# Reading a minibinder interface, mutation by mutation

The target is a ParB/Sulfiredoxin domain-containing protein from Streptomyces, or possibly one domain of it. Its binding site combines helices, strands and loops bearing hydrophobic and charged side chains.

Target sequence: MNNQRTMSLAKLLREFAPVEQLQTPGHSWDTEAAWLKTNHPRRLARVRRSIERLGIEDPIQLCYGHPDCGTERHVVDGHHRIVIARDLGIKRLPVGDAWAPGADWFMGASDQLGDDPEEATP

Starting 63-residue minibinder: MKFYISGKDLGPGAPDAVFVLDDNNKIVDVEESKEPPDEEALKELLSKVSFHLIISMYKRYFG

Modelled complex:
Amino acid sequence: MNNQRTMSLAKLLREFAPVEQLQTPGHSWDTEAAWLKTNHPRRLARVRRSIERLGIEDPIQLCYGHPDCGTERHVVDGHHRIVIARDLGIKRLPVGDAWAPGADWFMGASDQLGDDPEEATP
Amino acid sequence: MKFYISGKDLGPGAPDAVFVLDDNNKIVDVEESKEPPDEEALKELLSKVSFHLIISMYKRYFG
Repeated sequence: MNNQRTMSLAKLLREFAPVEQLQTPGHSWDTEAAWLKTNHPRRLARVRRSIERLGIEDPIQLCYGHPDCGTERHVVDGHHRIVIARDLGIKRLPVGDAWAPGADWFMGASDQLGDDPEEATP
Repeated sequence: MKFYISGKDLGPGAPDAVFVLDDNNKIVDVEESKEPPDEEALKELLSKVSFHLIISMYKRYFG
């Protein structure tokens, strides 16, 4: 059973915003692509080479709406992969829910087991 | 305004990072930091922006 593990690029671009849109109303995927090409050209080149050789292996991590991130769905991780996928004409991408219960792809920040509770004290 | 955040708060293996905010509390830059993290910085940053935004913006720059 592998249903929700991929999403069409068209749907992703239509329904999920780049994260900067949360801070900058009107920021679009075209604006994000231009920003990444200007500010992260070497990383984009590295990501492109990886995708051309191996495909997209790490899922795009999505926020399906969270009060702390605003009301809009947005990409949490994978902006470079999305921009490259669009440039290469890739039609479907692996996806995940960044904030799903039990998600640990980013963990360190809310890990009550590993780093113990005192890390929240500045 | 610069906030020097420990990588331990940002994710597994994450380097220490400096978050730069403008006067409207918009995160306008995130860079790997050579300066030691500031113990008060995370609390101050969280008073201005949400943790989920911090992580999402961090990943935009480093992910």

Every structure and binding effect here is a computed estimate, not a measurement. Each candidate is compared with the parent sequence, the best design so far, and its mutations carry forward only where stated.

## 1. S56Q

With S56Q, is binding to the target tightened or loosened?

Prediction: Greatly loosened, by the look of it. S56, on binder helix 2, rests against target V19 and V76 and hydrogen-bonds to target H74. Glutamine yields no reliable pose, suggesting that it is too long to fit.

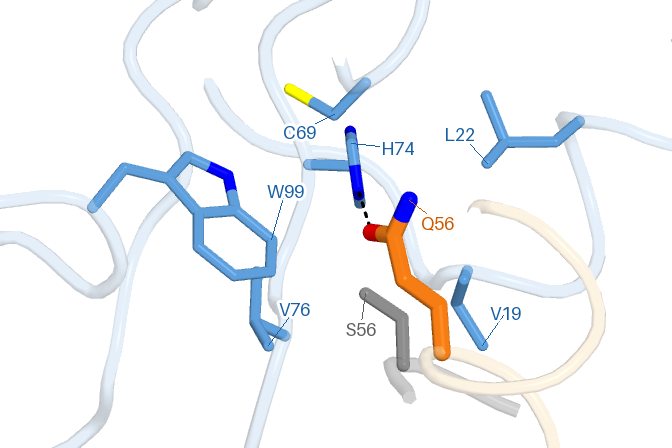
S56Q near target V19, H74 and V76, with the old side chain gray, the new one orange and target residues blue. Only one of the repeated predictions is pictured each time, with dashes for its possible hydrogen bonds; only those that persist from model to model count as bonds in the text.

## 2. F51Q

Verdict on F51Q?

Prediction: Neutral. On helix 2, glutamine reaches target W105 and F106, where phenylalanine has no consistent partner. Binder P12 meanwhile loses target M107, perhaps offsetting the gain.

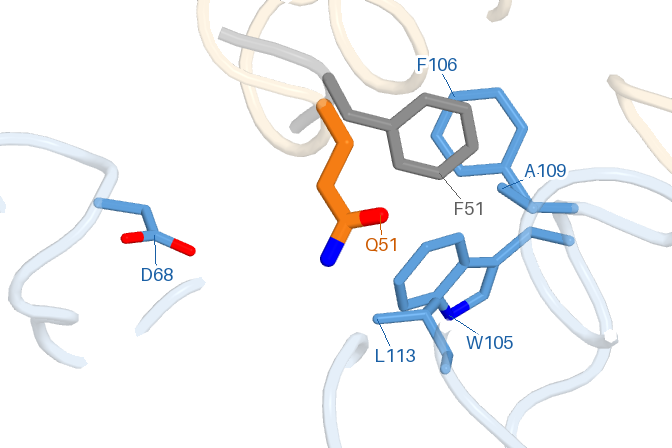
F51Q with target W105 and F106.

## 3. G63R

How does G63R affect recognition of the target?

Prediction: Recognition looks essentially the same. The binder's terminal glycine only grazes the target. Arginine makes a backbone hydrogen bond to target H80 and the pose shifts, without evident benefit.

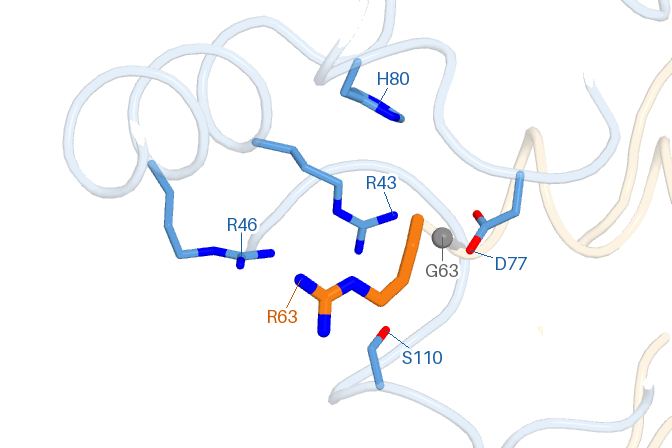
G63R with target R43, D77 and H80.

## 4. K8M/S56W/F62Y

Does K8M/S56W/F62Y tighten or loosen binding?

Prediction: It loosens binding sharply, leaving no credible pose. In the parent sequence, loop residue K8 has no stable contact and F62 on helix 2 only brushes target R43. Crowding by tryptophan at 56 is plausible, but these mutations are not separated.

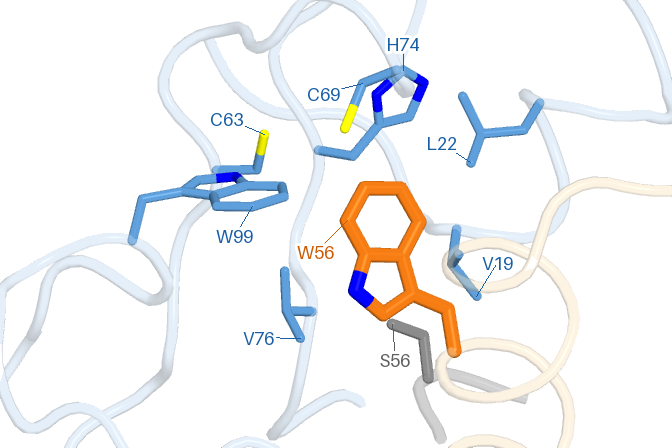
S56W with target V19, H74 and V76.

## 5. S56V

What is the verdict on S56V?

Prediction: Strongly detrimental. Valine keeps target V19 and reaches W99, but loses V76 and the H74 hydrogen bond. Binder I55 moves from target W99 to W105, suggesting that even a small branched side chain disturbs how the helix sits.

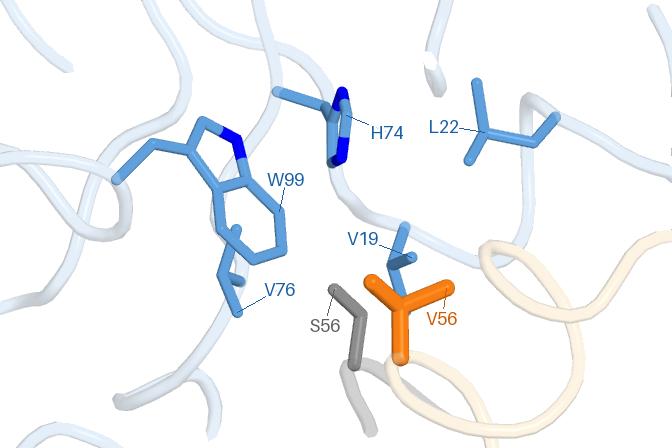
S56V with target V19, V76 and W99.

## 6. K26R

What does K26R do to recognition?

Prediction: Little, apparently. This binder loop residue still lies against target Q23 but gives up its hydrogen bond to T24. With the positive charge retained, that bond seems dispensable.

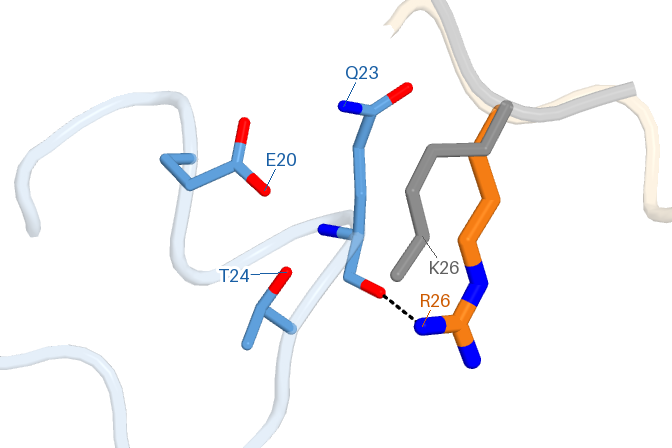
K26R with target E20, Q23 and T24.

## 7. E40D

With E40D, is binding tighter or looser?

Prediction: Seemingly neither. On binder helix 1, neither acid steadily touches the target, which may explain the tolerance despite some contacts rearranging elsewhere.

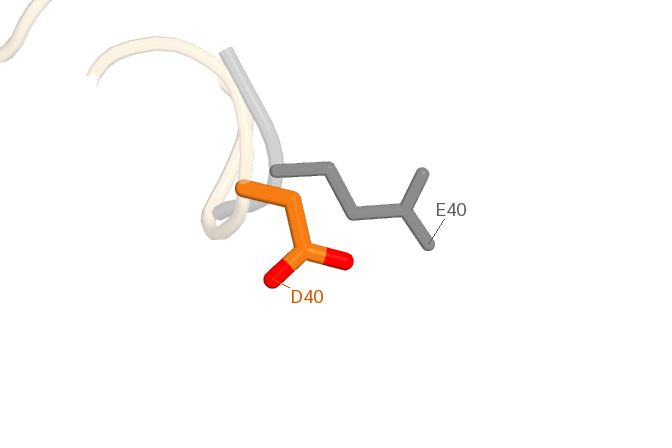
E40D, with the old binder laid onto the new pose and no target residue close enough to draw.

## 8. D9Y

Verdict on D9Y?

Prediction: Beneficial. The loop aspartate has no lasting contact, and tyrosine only skims target A109. A negative charge gives way to an aromatic ring, but the contacts do not explain the gain. D9Y joins the parent sequence.

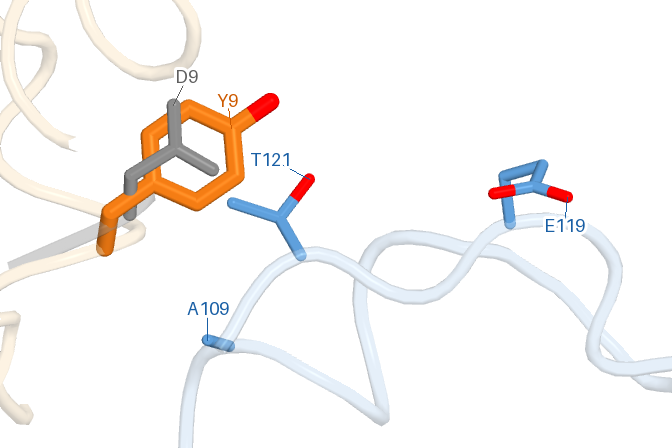
D9Y with target A109, E119 and T121.

## 9. Y9D/H52N/Y61F

Can you explain the effect of Y9D/H52N/Y61F on recognition?

Prediction: Recognition suffers. On helix 2, N52 keeps target W99 and adds D68 and C69, while F61, lacking the hydroxyl, keeps target W35 but loses H40. The pose also shifts. Because Y9D undoes the previous gain, neither helix mutation can be assigned the blame.

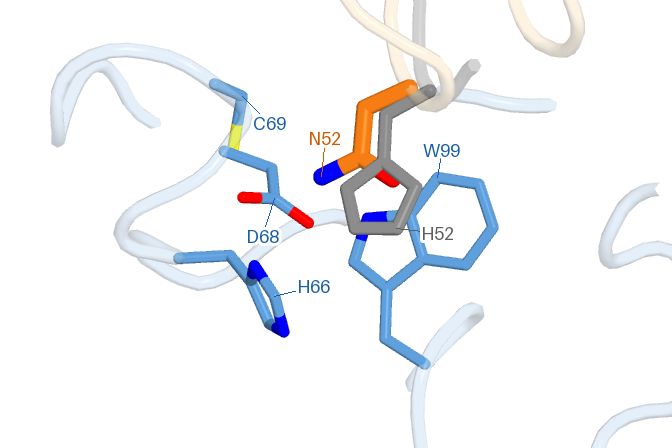
H52N with target D68, C69 and W99.

## 10. S50I

Is binding tightened or loosened by S50I?

Prediction: Loosened, it appears. The loop serine just before helix 2 hardly meets target C69. Isoleucine settles against it, and binder L53 gains target L22. Added contacts do not account for the loss, though this loop may prefer a small polar residue.

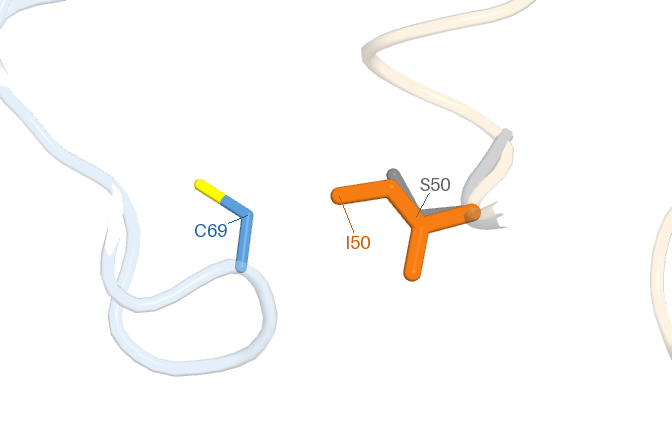
S50I with target C69.

## 11. K8Q

What is the verdict on K8Q?

Prediction: Neutral. The loop lysine brushes target A109 and Q112, and glutamine brushes target M107 instead. Such marginal contacts seem not to need the charge.

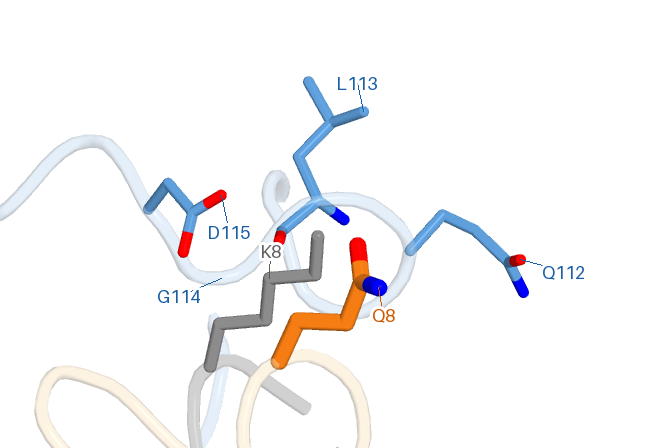
K8Q with target Q112, L113 and D115.

## 12. K26F

How does recognition respond to K26F?

Prediction: It worsens. In this parent sequence, K26 forms a salt bridge with target E20 and a hydrogen bond with T24. Phenylalanine loses both, keeping only target Q23. Since arginine drops the hydrogen bond harmlessly, positive charge is the likelier preference here.

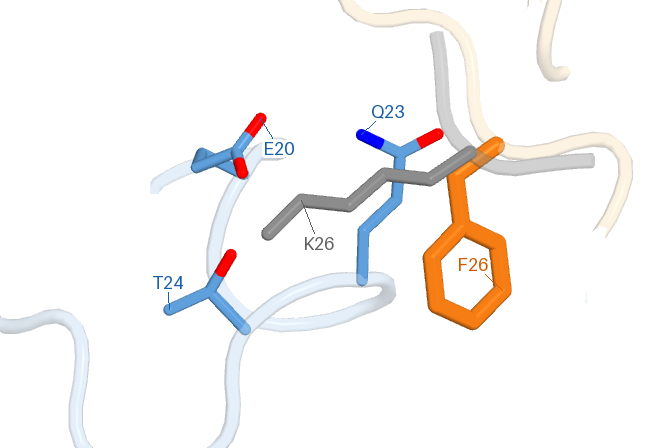
K26F with target E20, Q23 and T24.

## 13. K26M/I27R/S56Y

With K26M/I27R/S56Y, is binding tightened or loosened?

Prediction: Much loosened, with no dependable pose. The mutations remove the charge facing target E20, alter a loop residue that makes a backbone hydrogen bond to target Q23, and put a ring at binder position 56. Crowding there fits earlier candidates, but all three may contribute.

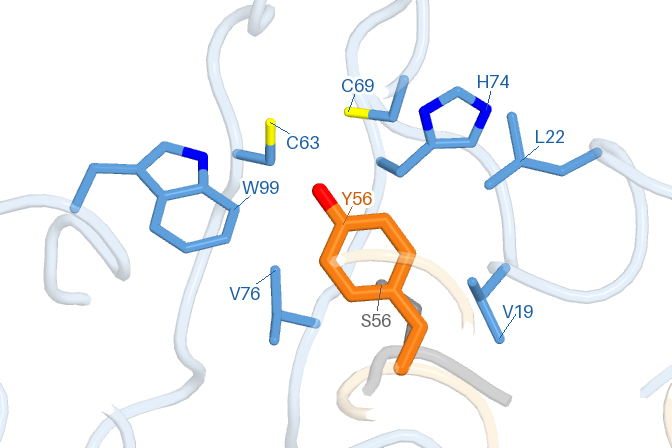
S56Y with target V19, H74 and V76.

## 14. S56F

Verdict on S56F?

Prediction: Severely detrimental. Phenylalanine keeps target V19 and V76 and adds L22 and W105, but loses the H74 hydrogen bond. Binder I55 and M57 lose target W99 and V19, respectively, so the ring probably wedges its neighbours away from the surface.

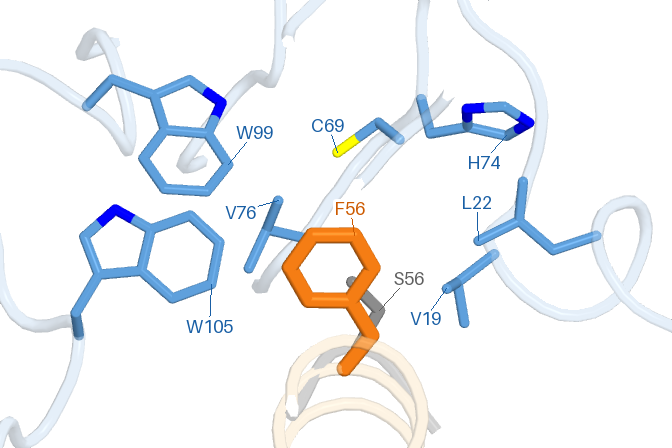
S56F with target V19, L22, V76 and W105.

## 15. K59N

What effect does K59N have on recognition?

Prediction: Recognition improves. Lysine and asparagine on helix 2 both lie against target D77 and W105, so the contacts leave the gain unexplained. A shorter, neutral amide may simply fit more easily. K59N is carried forward alongside D9Y.

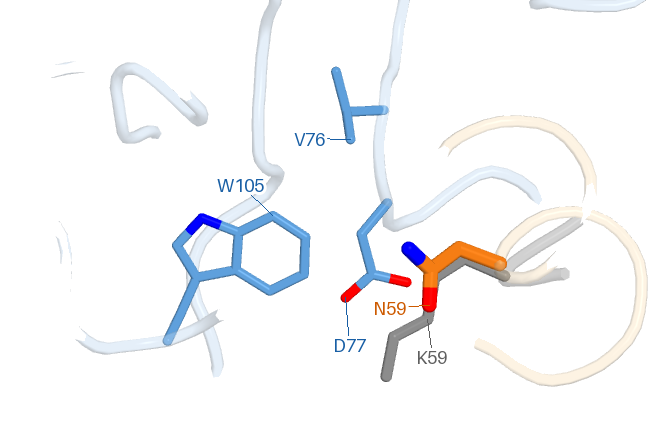
K59N with target V76, D77 and W105.

## 16. L46M/L53F/G63R

Does L46M/L53F/G63R tighten or loosen binding?

Prediction: It appears to tighten it. On helix 2, F53 presses against target V19, L22 and Q23, which leucine scarcely reaches. R63 forms a salt bridge with target D77, though near the like-charged R81. Position 46 on helix 1 stays without steady contact, and binder K26 loses its salt bridge.

Fuller packing and the new charge pair may both help. G63R alone is neutral in an earlier parent sequence, but no mutation is isolated here. All three carry forward.

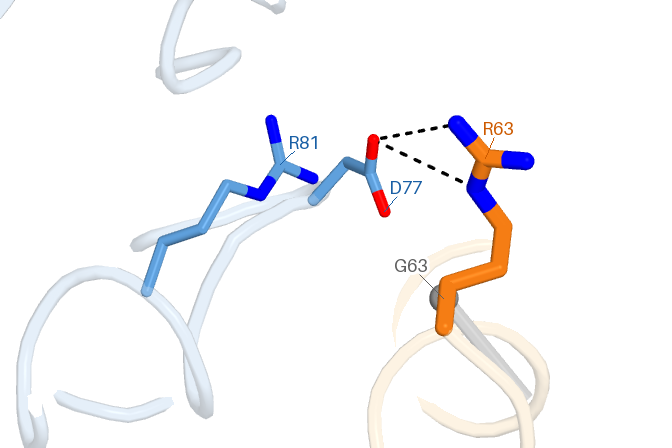
G63R with target D77 and R81.

## 17. S56A

What is the verdict on S56A?

Prediction: Neutral. Alanine stays against target V19 and V76 while giving up the hydrogen bond to H74. This suggests that the earlier losses at binder position 56 reflect bulk more than the missing hydroxyl.

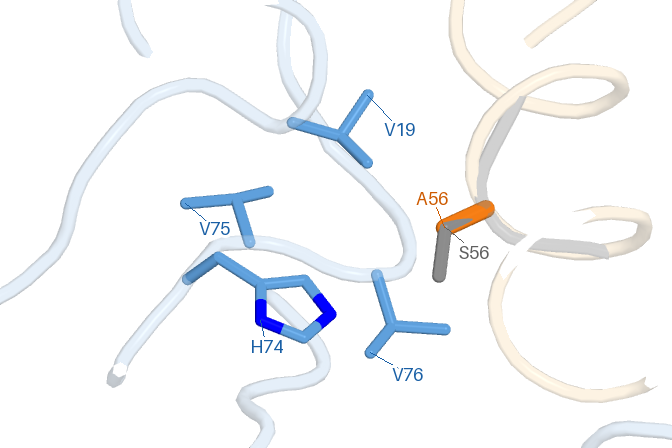
S56A with target V19, H74 and V76.

## 18. R60F

How does R60F bear on recognition of the target?

Prediction: Recognition suffers badly. From helix 2, R60 forms salt bridges with target E20 and E32 while lying against V19, W35 and H79. Phenylalanine retains much of the packing and adds target L36, but cannot pair with either acid, which likely explains the loss.

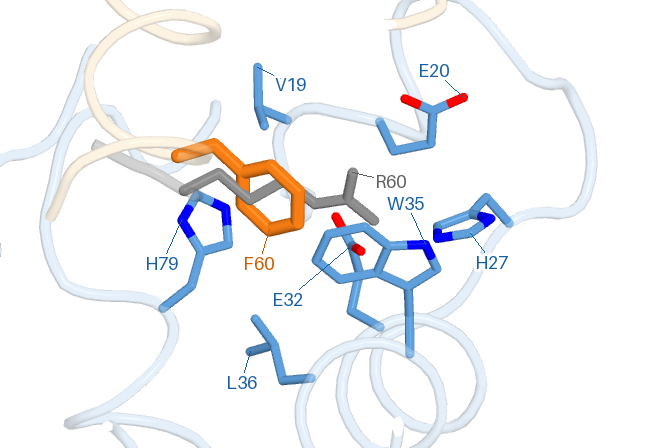
R60F with target E20, E32, W35 and L36.

## What this target wants from a binder

The best design carries D9Y/L46M/L53F/K59N/G63R and is predicted to bind far better than the start, with a confidently modelled interface.

Final sequence: MKFYISGKYLGPGAPDAVFVLDDNNKIVDVEESKEPPDEEALKELMSKVSFHFIISMYNRYFR

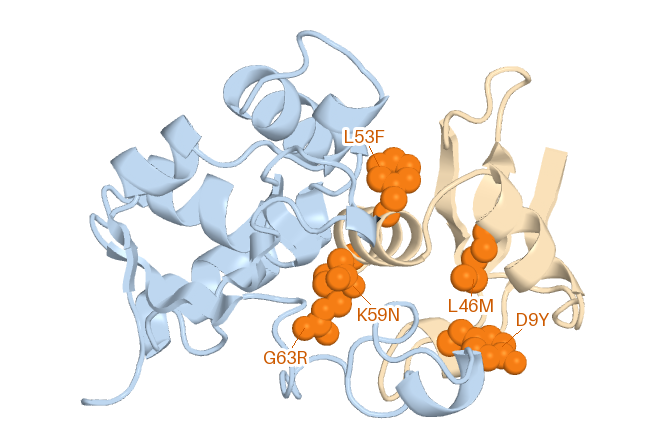
The final complex, with the target pale blue, the binder pale orange and side chains that differ from the start as orange spheres.

The predictions favor an interface carried by binder helix 2, above all with serine or alanine at 56 against target V19 and V76, and arginine at 60 paired with target E20 and E32. Around these, binder H52 and I55 meet target W99, and binder Y61 meets target W35 and H40.

They also favor asparagine at 59, which in the final model hydrogen-bonds to the backbone of target V76. In the binder loops, they favor a positive residue at 26, serine over isoleucine at 50 and, for unclear reasons, tyrosine at 9. M46, F53 and R63 are supported only as a group.

The changes to avoid are anything larger than serine at 56 and phenylalanine in place of the positive charge at 26 or 60. Extra hydrophobic contact alone does not ensure better predicted binding.